Biochemist: The target is acylphosphatase from a Vagococcus species: MKGMTDMKIAMTASGKVQGVGFRYTIQLLATQMNITGIVKNQSSGDVYIEACGSKESVQAFIEKVRNSPSCFCRVDHLYLDTSKKIGDYATFSIIY

The starting binder is a nanobody, numbered sequentially along its chain: EVQLVESGGGLVQAGGSLRLSCVASGISVSTSLLAWYRQPPGNERDWVATIFREAIGYADSVKGRFTVSRDNAKNTLYLQMNSLEPEDTATYYCWDHWNDIWGQGTLVTVSS

In silico complex, binder last:
Amino acid sequence: MKGMTDMKIAMTASGKVQGVGFRYTIQLLATQMNITGIVKNQSSGDVYIEACGSKESVQAFIEKVRNSPSCFCRVDHLYLDTSKKIGDYATFSIIY
Amino acid sequence: EVQLVESGGGLVQAGGSLRLSCVASGISVSTSLLAWYRQPPGNERDWVATIFREAIGYADSVKGRFTVSRDNAKNTLYLQMNSLEPEDTATYYCWDHWNDIWGQGTLVTVSS
């Protein structure tokens, strides 16, 4: 059974975030924190993320993503979007 | 008990600026996931901006014109609105995402 979800948020990371293993790092981090959702590259060079989970887990996940979750990436801005209608996800998946 | 009180709305001409305030109690603006929404007359609430710590997001319609900030000493969230357009006319609300608490709103009217 996946964890209970009481927070859903969309975010977009900009910076050195494509071609540096960022999506894989995000998937691993999310899975470890019981976050479900998706991550995908955007044609703009940004990375789009939808995250679902407990308030505490989602808030901690946002902080880790903003602070560049690996030494190979650099997150210059993290744009949050609380308006998105985000569905239910069973896992955290990379979407191409 | 969490309370959010917006203020600073009013009538402004297109091209003008306003700063809205949202005074919080029962939570800390420095550690809360907070958002601004607006409700144009006769429409649903639309997202404007969200802030959590150093992460900030804006709706496309307001990017470059609106800026969210906080004053931790006054426990207050701000929305600086520049280059206002008649389409920005709405009641503006602050929202505490975690507790699902809304303020009562402040009306902004932008005349042409």

Structural biologist: All structures here are computed, so every effect on binding is a prediction rather than a measurement.

Biochemist: Would Phe52→Leu/Gly57→Arg, in the binder's CDR2, be a predicted gain or loss for binding?

Structural biologist: A loss. Phe52 rests against the target's helical Gln59, Ile62 and Glu63, while Gly57 grazes its strand at Tyr79 and Leu80. The variant cannot be placed reliably, and either edit could be responsible.

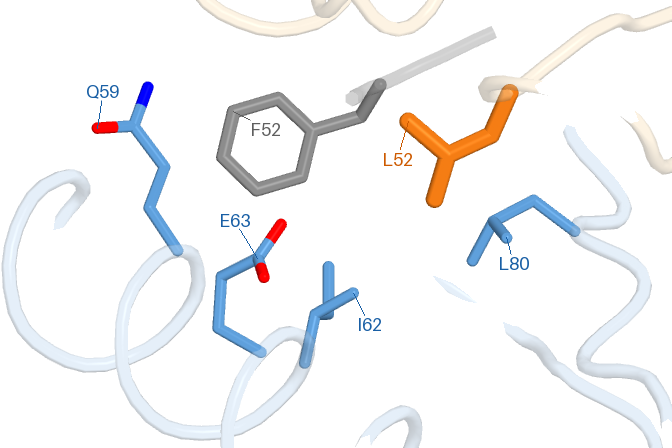
Phe52→Leu near target Gln59, Ile62, Glu63 and Leu80, with the old side chain gray, the new one orange and target residues blue. Throughout, dashed lines are the polar contacts of just the one model drawn; a bond that most other predictions lack is treated as absent in the text.

Biochemist: Up, down or flat: predicted binding after Ala55→Ser/His97→Phe?

Structural biologist: Up, making this the running best. In CDR2, Ser55 keeps alanine's contacts with target Leu78 and Leu80. In CDR3, Phe97 keeps target Met7 and trades Thr82 for Val58, greasy neighbors that plausibly suit phenylalanine. Binder Trp95 picks up Thr82, though binder Ile56 loses a backbone hydrogen bond to Leu78. Neither edit can take sole credit.

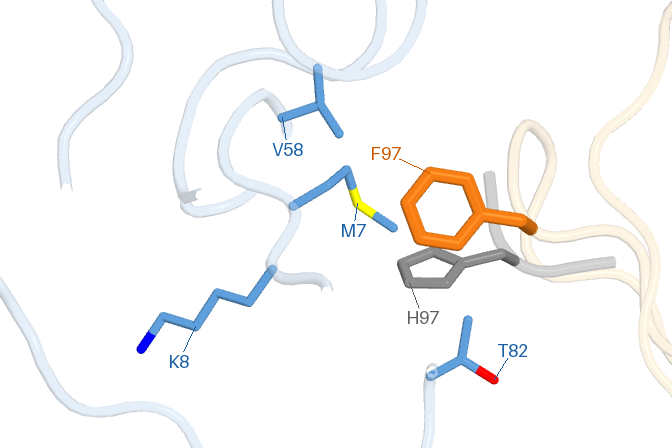
His97→Phe with target Met7, Lys8, Val58 and Thr82.

Biochemist: Is Tyr58→Asp expected to bind better, worse or the same as the running best?

Structural biologist: About the same, so Tyr58 stays. This CDR2 tyrosine only brushes target Tyr79. Aspartate forms a hydrogen bond to it involving the backbone, but other contacts are both gained and lost, perhaps canceling out.

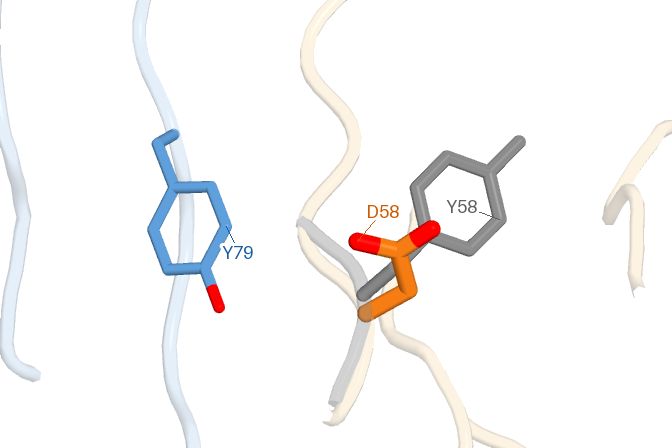
Tyr58→Asp beside target Tyr79.

Biochemist: After Ala35→Gln/Trp98→Ser, is the binder predicted to attach better?

Structural biologist: No, far less well. Ala35 in CDR1 just reaches target Thr82, while Trp98 in CDR3 covers target Lys55, Glu56 and Gln59. No dependable binding arrangement emerges. Serine probably cannot replace that broad ring, though glutamine might also crowd the interface.

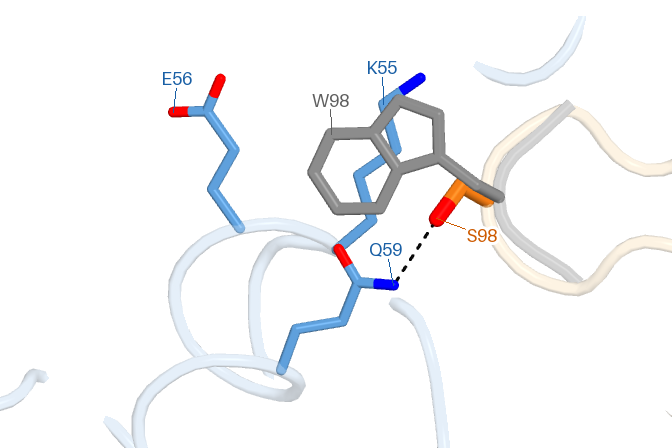
Trp98→Ser near target Lys55, Glu56 and Gln59.

Biochemist: How does Phe52→Asn look for predicted binding?

Structural biologist: Very poor; it deteriorates sharply. The variant has no trustworthy placement. Since this edit comes alone, I infer that a small amide cannot stand in for the ring lying against target Gln59, Ile62 and Glu63.

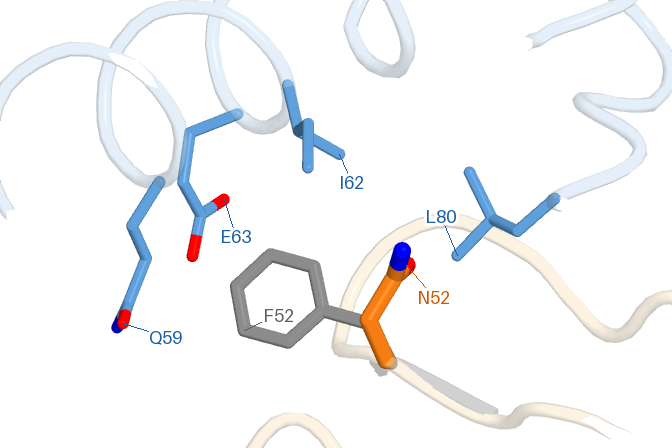
Phe52→Asn laid onto the earlier design's pose, with target Gln59, Ile62, Glu63 and Leu80.

Biochemist: Does Thr50→Arg reduce the predicted affinity?

Structural biologist: Yes, it does. Thr50 in CDR2 nestles against target Leu80 and Thr82, hydrogen-bonding to the latter. Arginine bonds instead to Tyr79 and the Leu80 backbone, and the binder shifts. Its framework Tyr37 loses its hydrogen bonds to Thr82, and Trp47 leaves target Asp81. The long side chain seems to win new bonds at the expense of more useful ones.

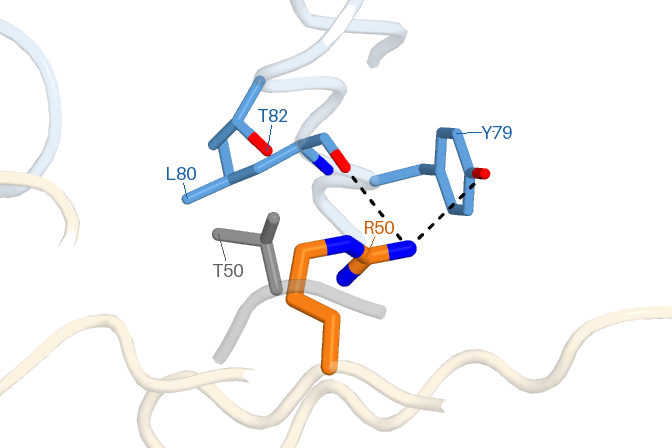
Thr50→Arg with target Tyr79, Leu80 and Thr82.

Biochemist: Would Glu54→Gln/Ser55→His be a gain or a loss in the predictions?

Structural biologist: A loss. Glu54 in CDR2 forms a salt bridge with target Arg66, and Ser55 sits against target Leu78 and Leu80. Glutamine removes the charge and histidine adds bulk. Either could matter, and the new contacts are too uncertain to read.

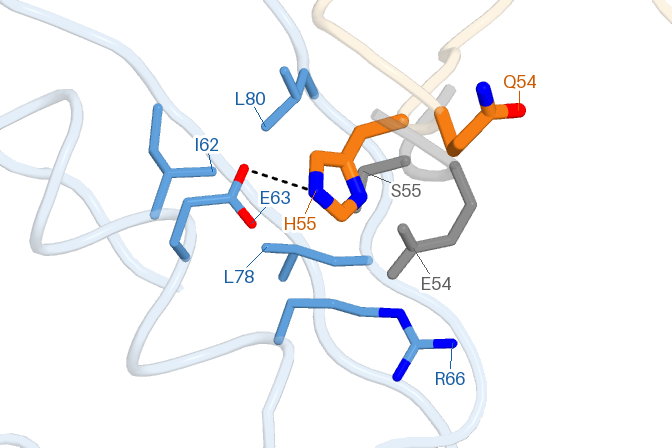
Glu54→Gln/Ser55→His near target Glu63, Arg66, Leu78 and Leu80.

Biochemist: Does predicted binding go up, go down or stay flat with Arg53→Pro?

Structural biologist: Down, steeply. Arg53 in CDR2 makes a salt bridge with target Glu63, despite lying close to the like-charged Arg66. With proline, no convincing complex appears. It removes that bridge and restricts the loop's backbone, and both may contribute.

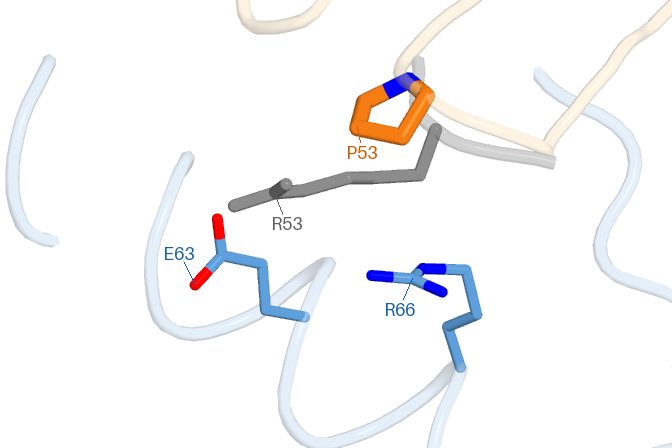
Arg53→Pro near target Glu63 and Arg66.

Biochemist: Is Ser55→Lys predicted to be better, worse or the same as the running best?

Structural biologist: Far worse, with no reliable fit to the target. Serine tucks against target Leu78 and Leu80. Lysine is probably too long for that spot, and would bring a positive charge near target Arg66.

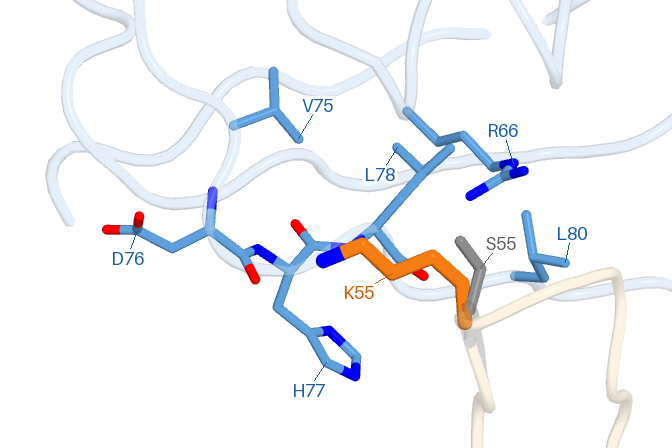
Ser55→Lys laid onto the earlier design's pose, with target Arg66, His77, Leu78 and Leu80.

Biochemist: With Thr50→Ser/Phe52→Trp, should we expect the binder to attach better?

Structural biologist: No, much less well, and its position becomes uncertain. Serine keeps a hydroxyl but drops threonine's methyl group near target Leu80 and Thr82. Tryptophan may be too large where phenylalanine meets target Ile62 and Glu63. This round cannot separate the two.

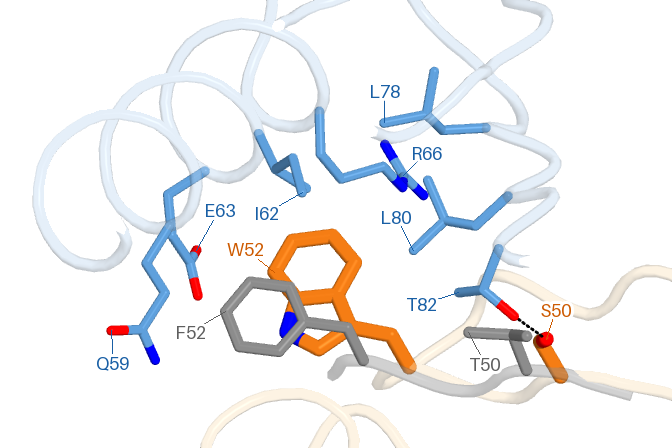
Thr50→Ser/Phe52→Trp near target Ile62, Glu63, Leu80 and Thr82.

Biochemist: How does Ile56→Asn look in the predictions?

Structural biologist: Promising: binding improves, and it becomes the running best. This CDR2 isoleucine only skims target Leu78, Tyr79 and Leu80. Asparagine hydrogen-bonds to target His77, and its backbone pairs with that of Leu80. A polar residue apparently suits this strand edge better than an underused hydrophobic one.

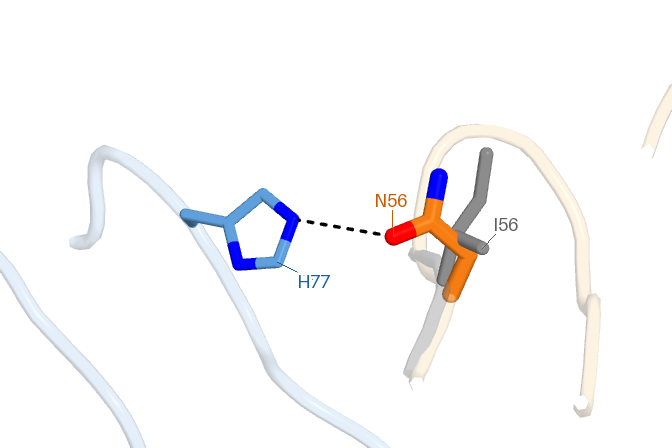
Ile56→Asn with target His77.

Biochemist: Is Gly57→Tyr expected to reduce affinity?

Structural biologist: Yes, greatly. Glycine makes only glancing contact with target Leu80, and the tyrosine variant has no credible placement. There may be no room for a ring so near the target's strand, or the loop may need glycine's flexibility.

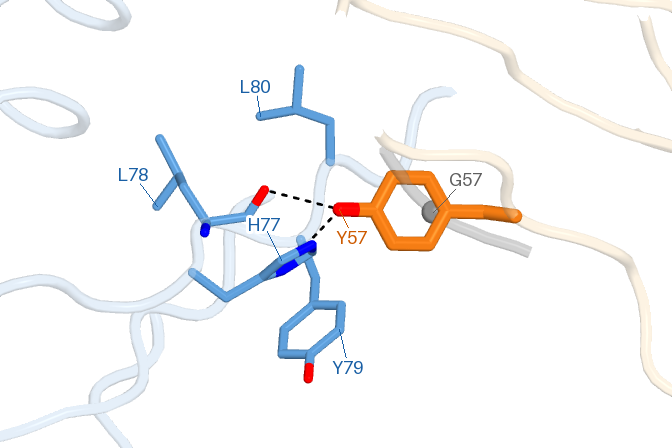
Gly57→Tyr near target His77, Leu78, Tyr79 and Leu80.

Biochemist: Would Phe52→His be a computed gain or loss?

Structural biologist: A gain, and the new running best. Phenylalanine touches target Ile62, Glu63 and Leu80. Histidine keeps Leu80 and hydrogen-bonds to target Arg66. Binder Ser55 also bonds to Arg66, while binder Glu54 loses its salt bridge there. Histidine plausibly works by combining a compact ring with polar atoms, whereas asparagine lacks the ring.

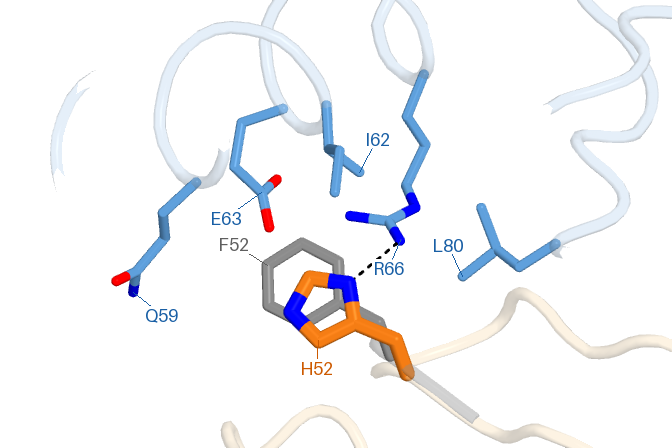
Phe52→His with target Ile62, Glu63, Arg66 and Leu80.

Biochemist: Up, down or flat for predicted binding: Asn56→Gly?

Structural biologist: Down. The backbone pairing with target Leu80 survives, but neighboring binder Ser55 loses its hydrogen bond to the backbone of target Leu78. Glycine may loosen the loop, suggesting that asparagine helps hold its neighbor in place.

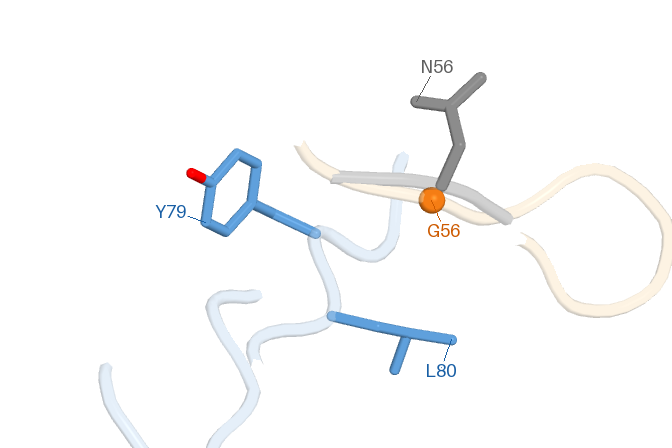
Asn56→Gly beside target Tyr79 and Leu80.

Biochemist: Is Ser55→Ile/Trp98→Ser expected to be better, worse or the same as the running best?

Structural biologist: Far worse, and no placement is dependable. Isoleucine lacks the hydroxyl of Ser55, which hydrogen-bonds to target Arg66 and the Leu78 backbone. Removing Trp98 gives up a ring spanning target Met7, Lys55, Val58 and Gln59. Both look costly, but their shares are unknown.

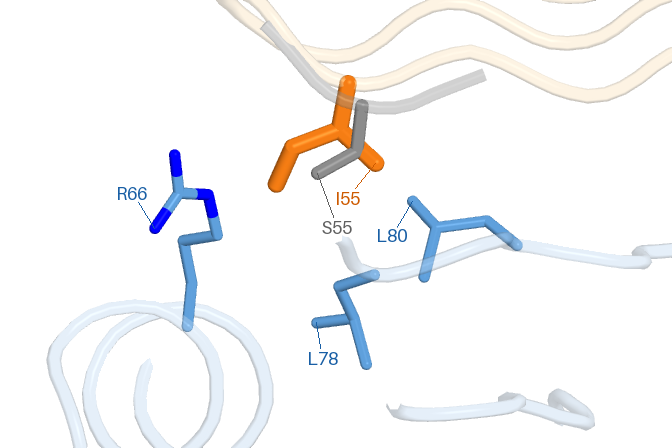
Ser55→Ile near target Arg66, Leu78 and Leu80.

Biochemist: After His52→Phe/Arg53→Pro, is the binder predicted to attach better?

Structural biologist: No, far less well, with no clear binding arrangement. The edits remove histidine's hydrogen bonding to target Arg66 and arginine's salt bridge to target Glu63. Phenylalanine is workable in earlier designs while proline alone is very damaging, so I suspect mainly the proline.

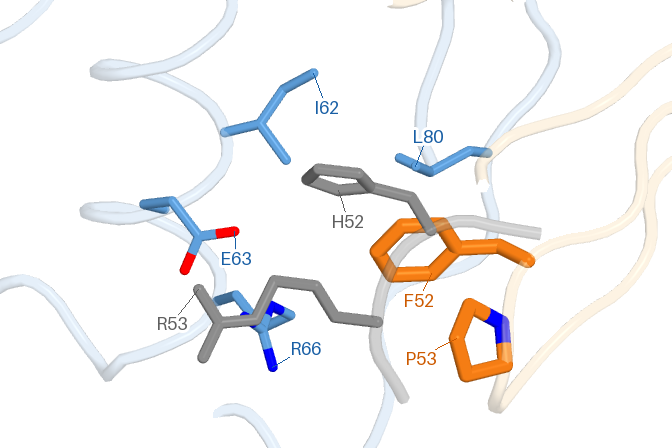
His52→Phe/Arg53→Pro near target Ile62, Glu63, Arg66 and Leu80.

Biochemist: How does Gly57→Leu look for computed binding?

Structural biologist: Very poor; it falls a long way. Where glycine grazes target Leu80, leucine presses on Tyr79 and Asp81. Binder Tyr37 and Trp47 each lose a hydrogen bond to target Thr82, and Trp47 loses contact with Asp81. Added bulk seems to pry the framework away, which could also explain the results with tyrosine and arginine here.

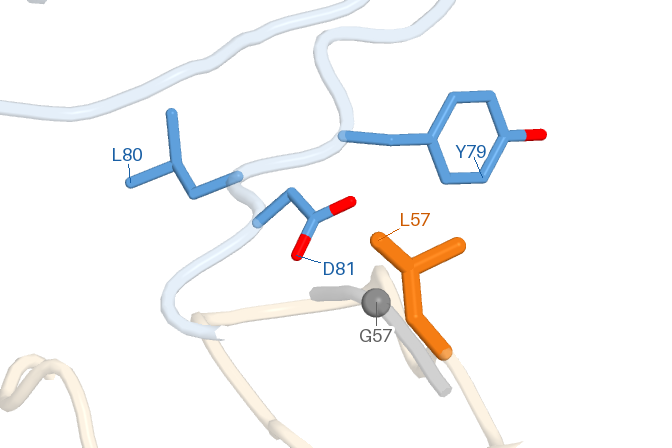
Gly57→Leu with target Tyr79, Leu80 and Asp81.

Biochemist: Which design is best overall?

Structural biologist: The one carrying Phe52→His/Ala55→Ser/Ile56→Asn/His97→Phe. It is predicted to bind far better than the start, with moderate confidence in its modeled interface: EVQLVESGGGLVQAGGSLRLSCVASGISVSTSLLAWYRQPPGNERDWVATIHRESNGYADSVKGRFTVSRDNAKNTLYLQMNSLEPEDTATYYCWDFWNDIWGQGTLVTVSS

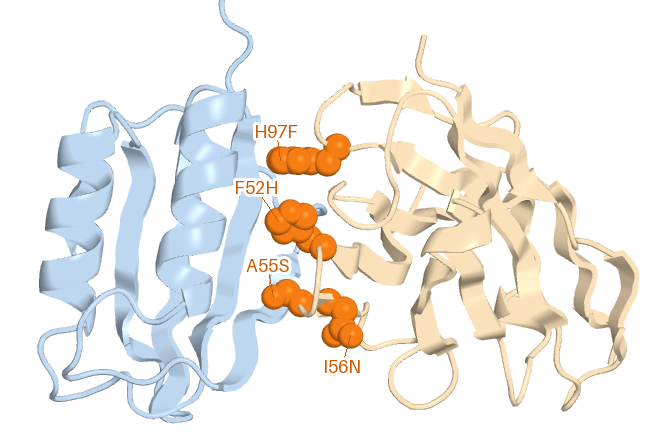
The whole final complex, with the target pale blue, the binder pale orange and side chains that differ from the start as orange spheres.

Biochemist: What does this target want from a binder?

Structural biologist: The predictions favor hydrogen bonds to target Thr82 from binder Tyr37, Trp47 and a compact Thr50. Along the target's strand at Leu78 and Leu80, they favor a small Ser55, a polar Asn56 with its backbone paired to Leu80, and glycine at binder position 57. At the target's helix, they favor His52 bonding to Arg66 and Arg53 pairing with Glu63. Around target Met7, they point to the aromatic Phe97 and Trp98, though neither position is varied alone.

They disfavor bulky side chains at binder positions 50, 55 and 57, asparagine at 52, proline at 53, glycine at 56 and probably serine at 98. Above all, new contacts appear not to pay when they cost the framework its hold on target Thr82.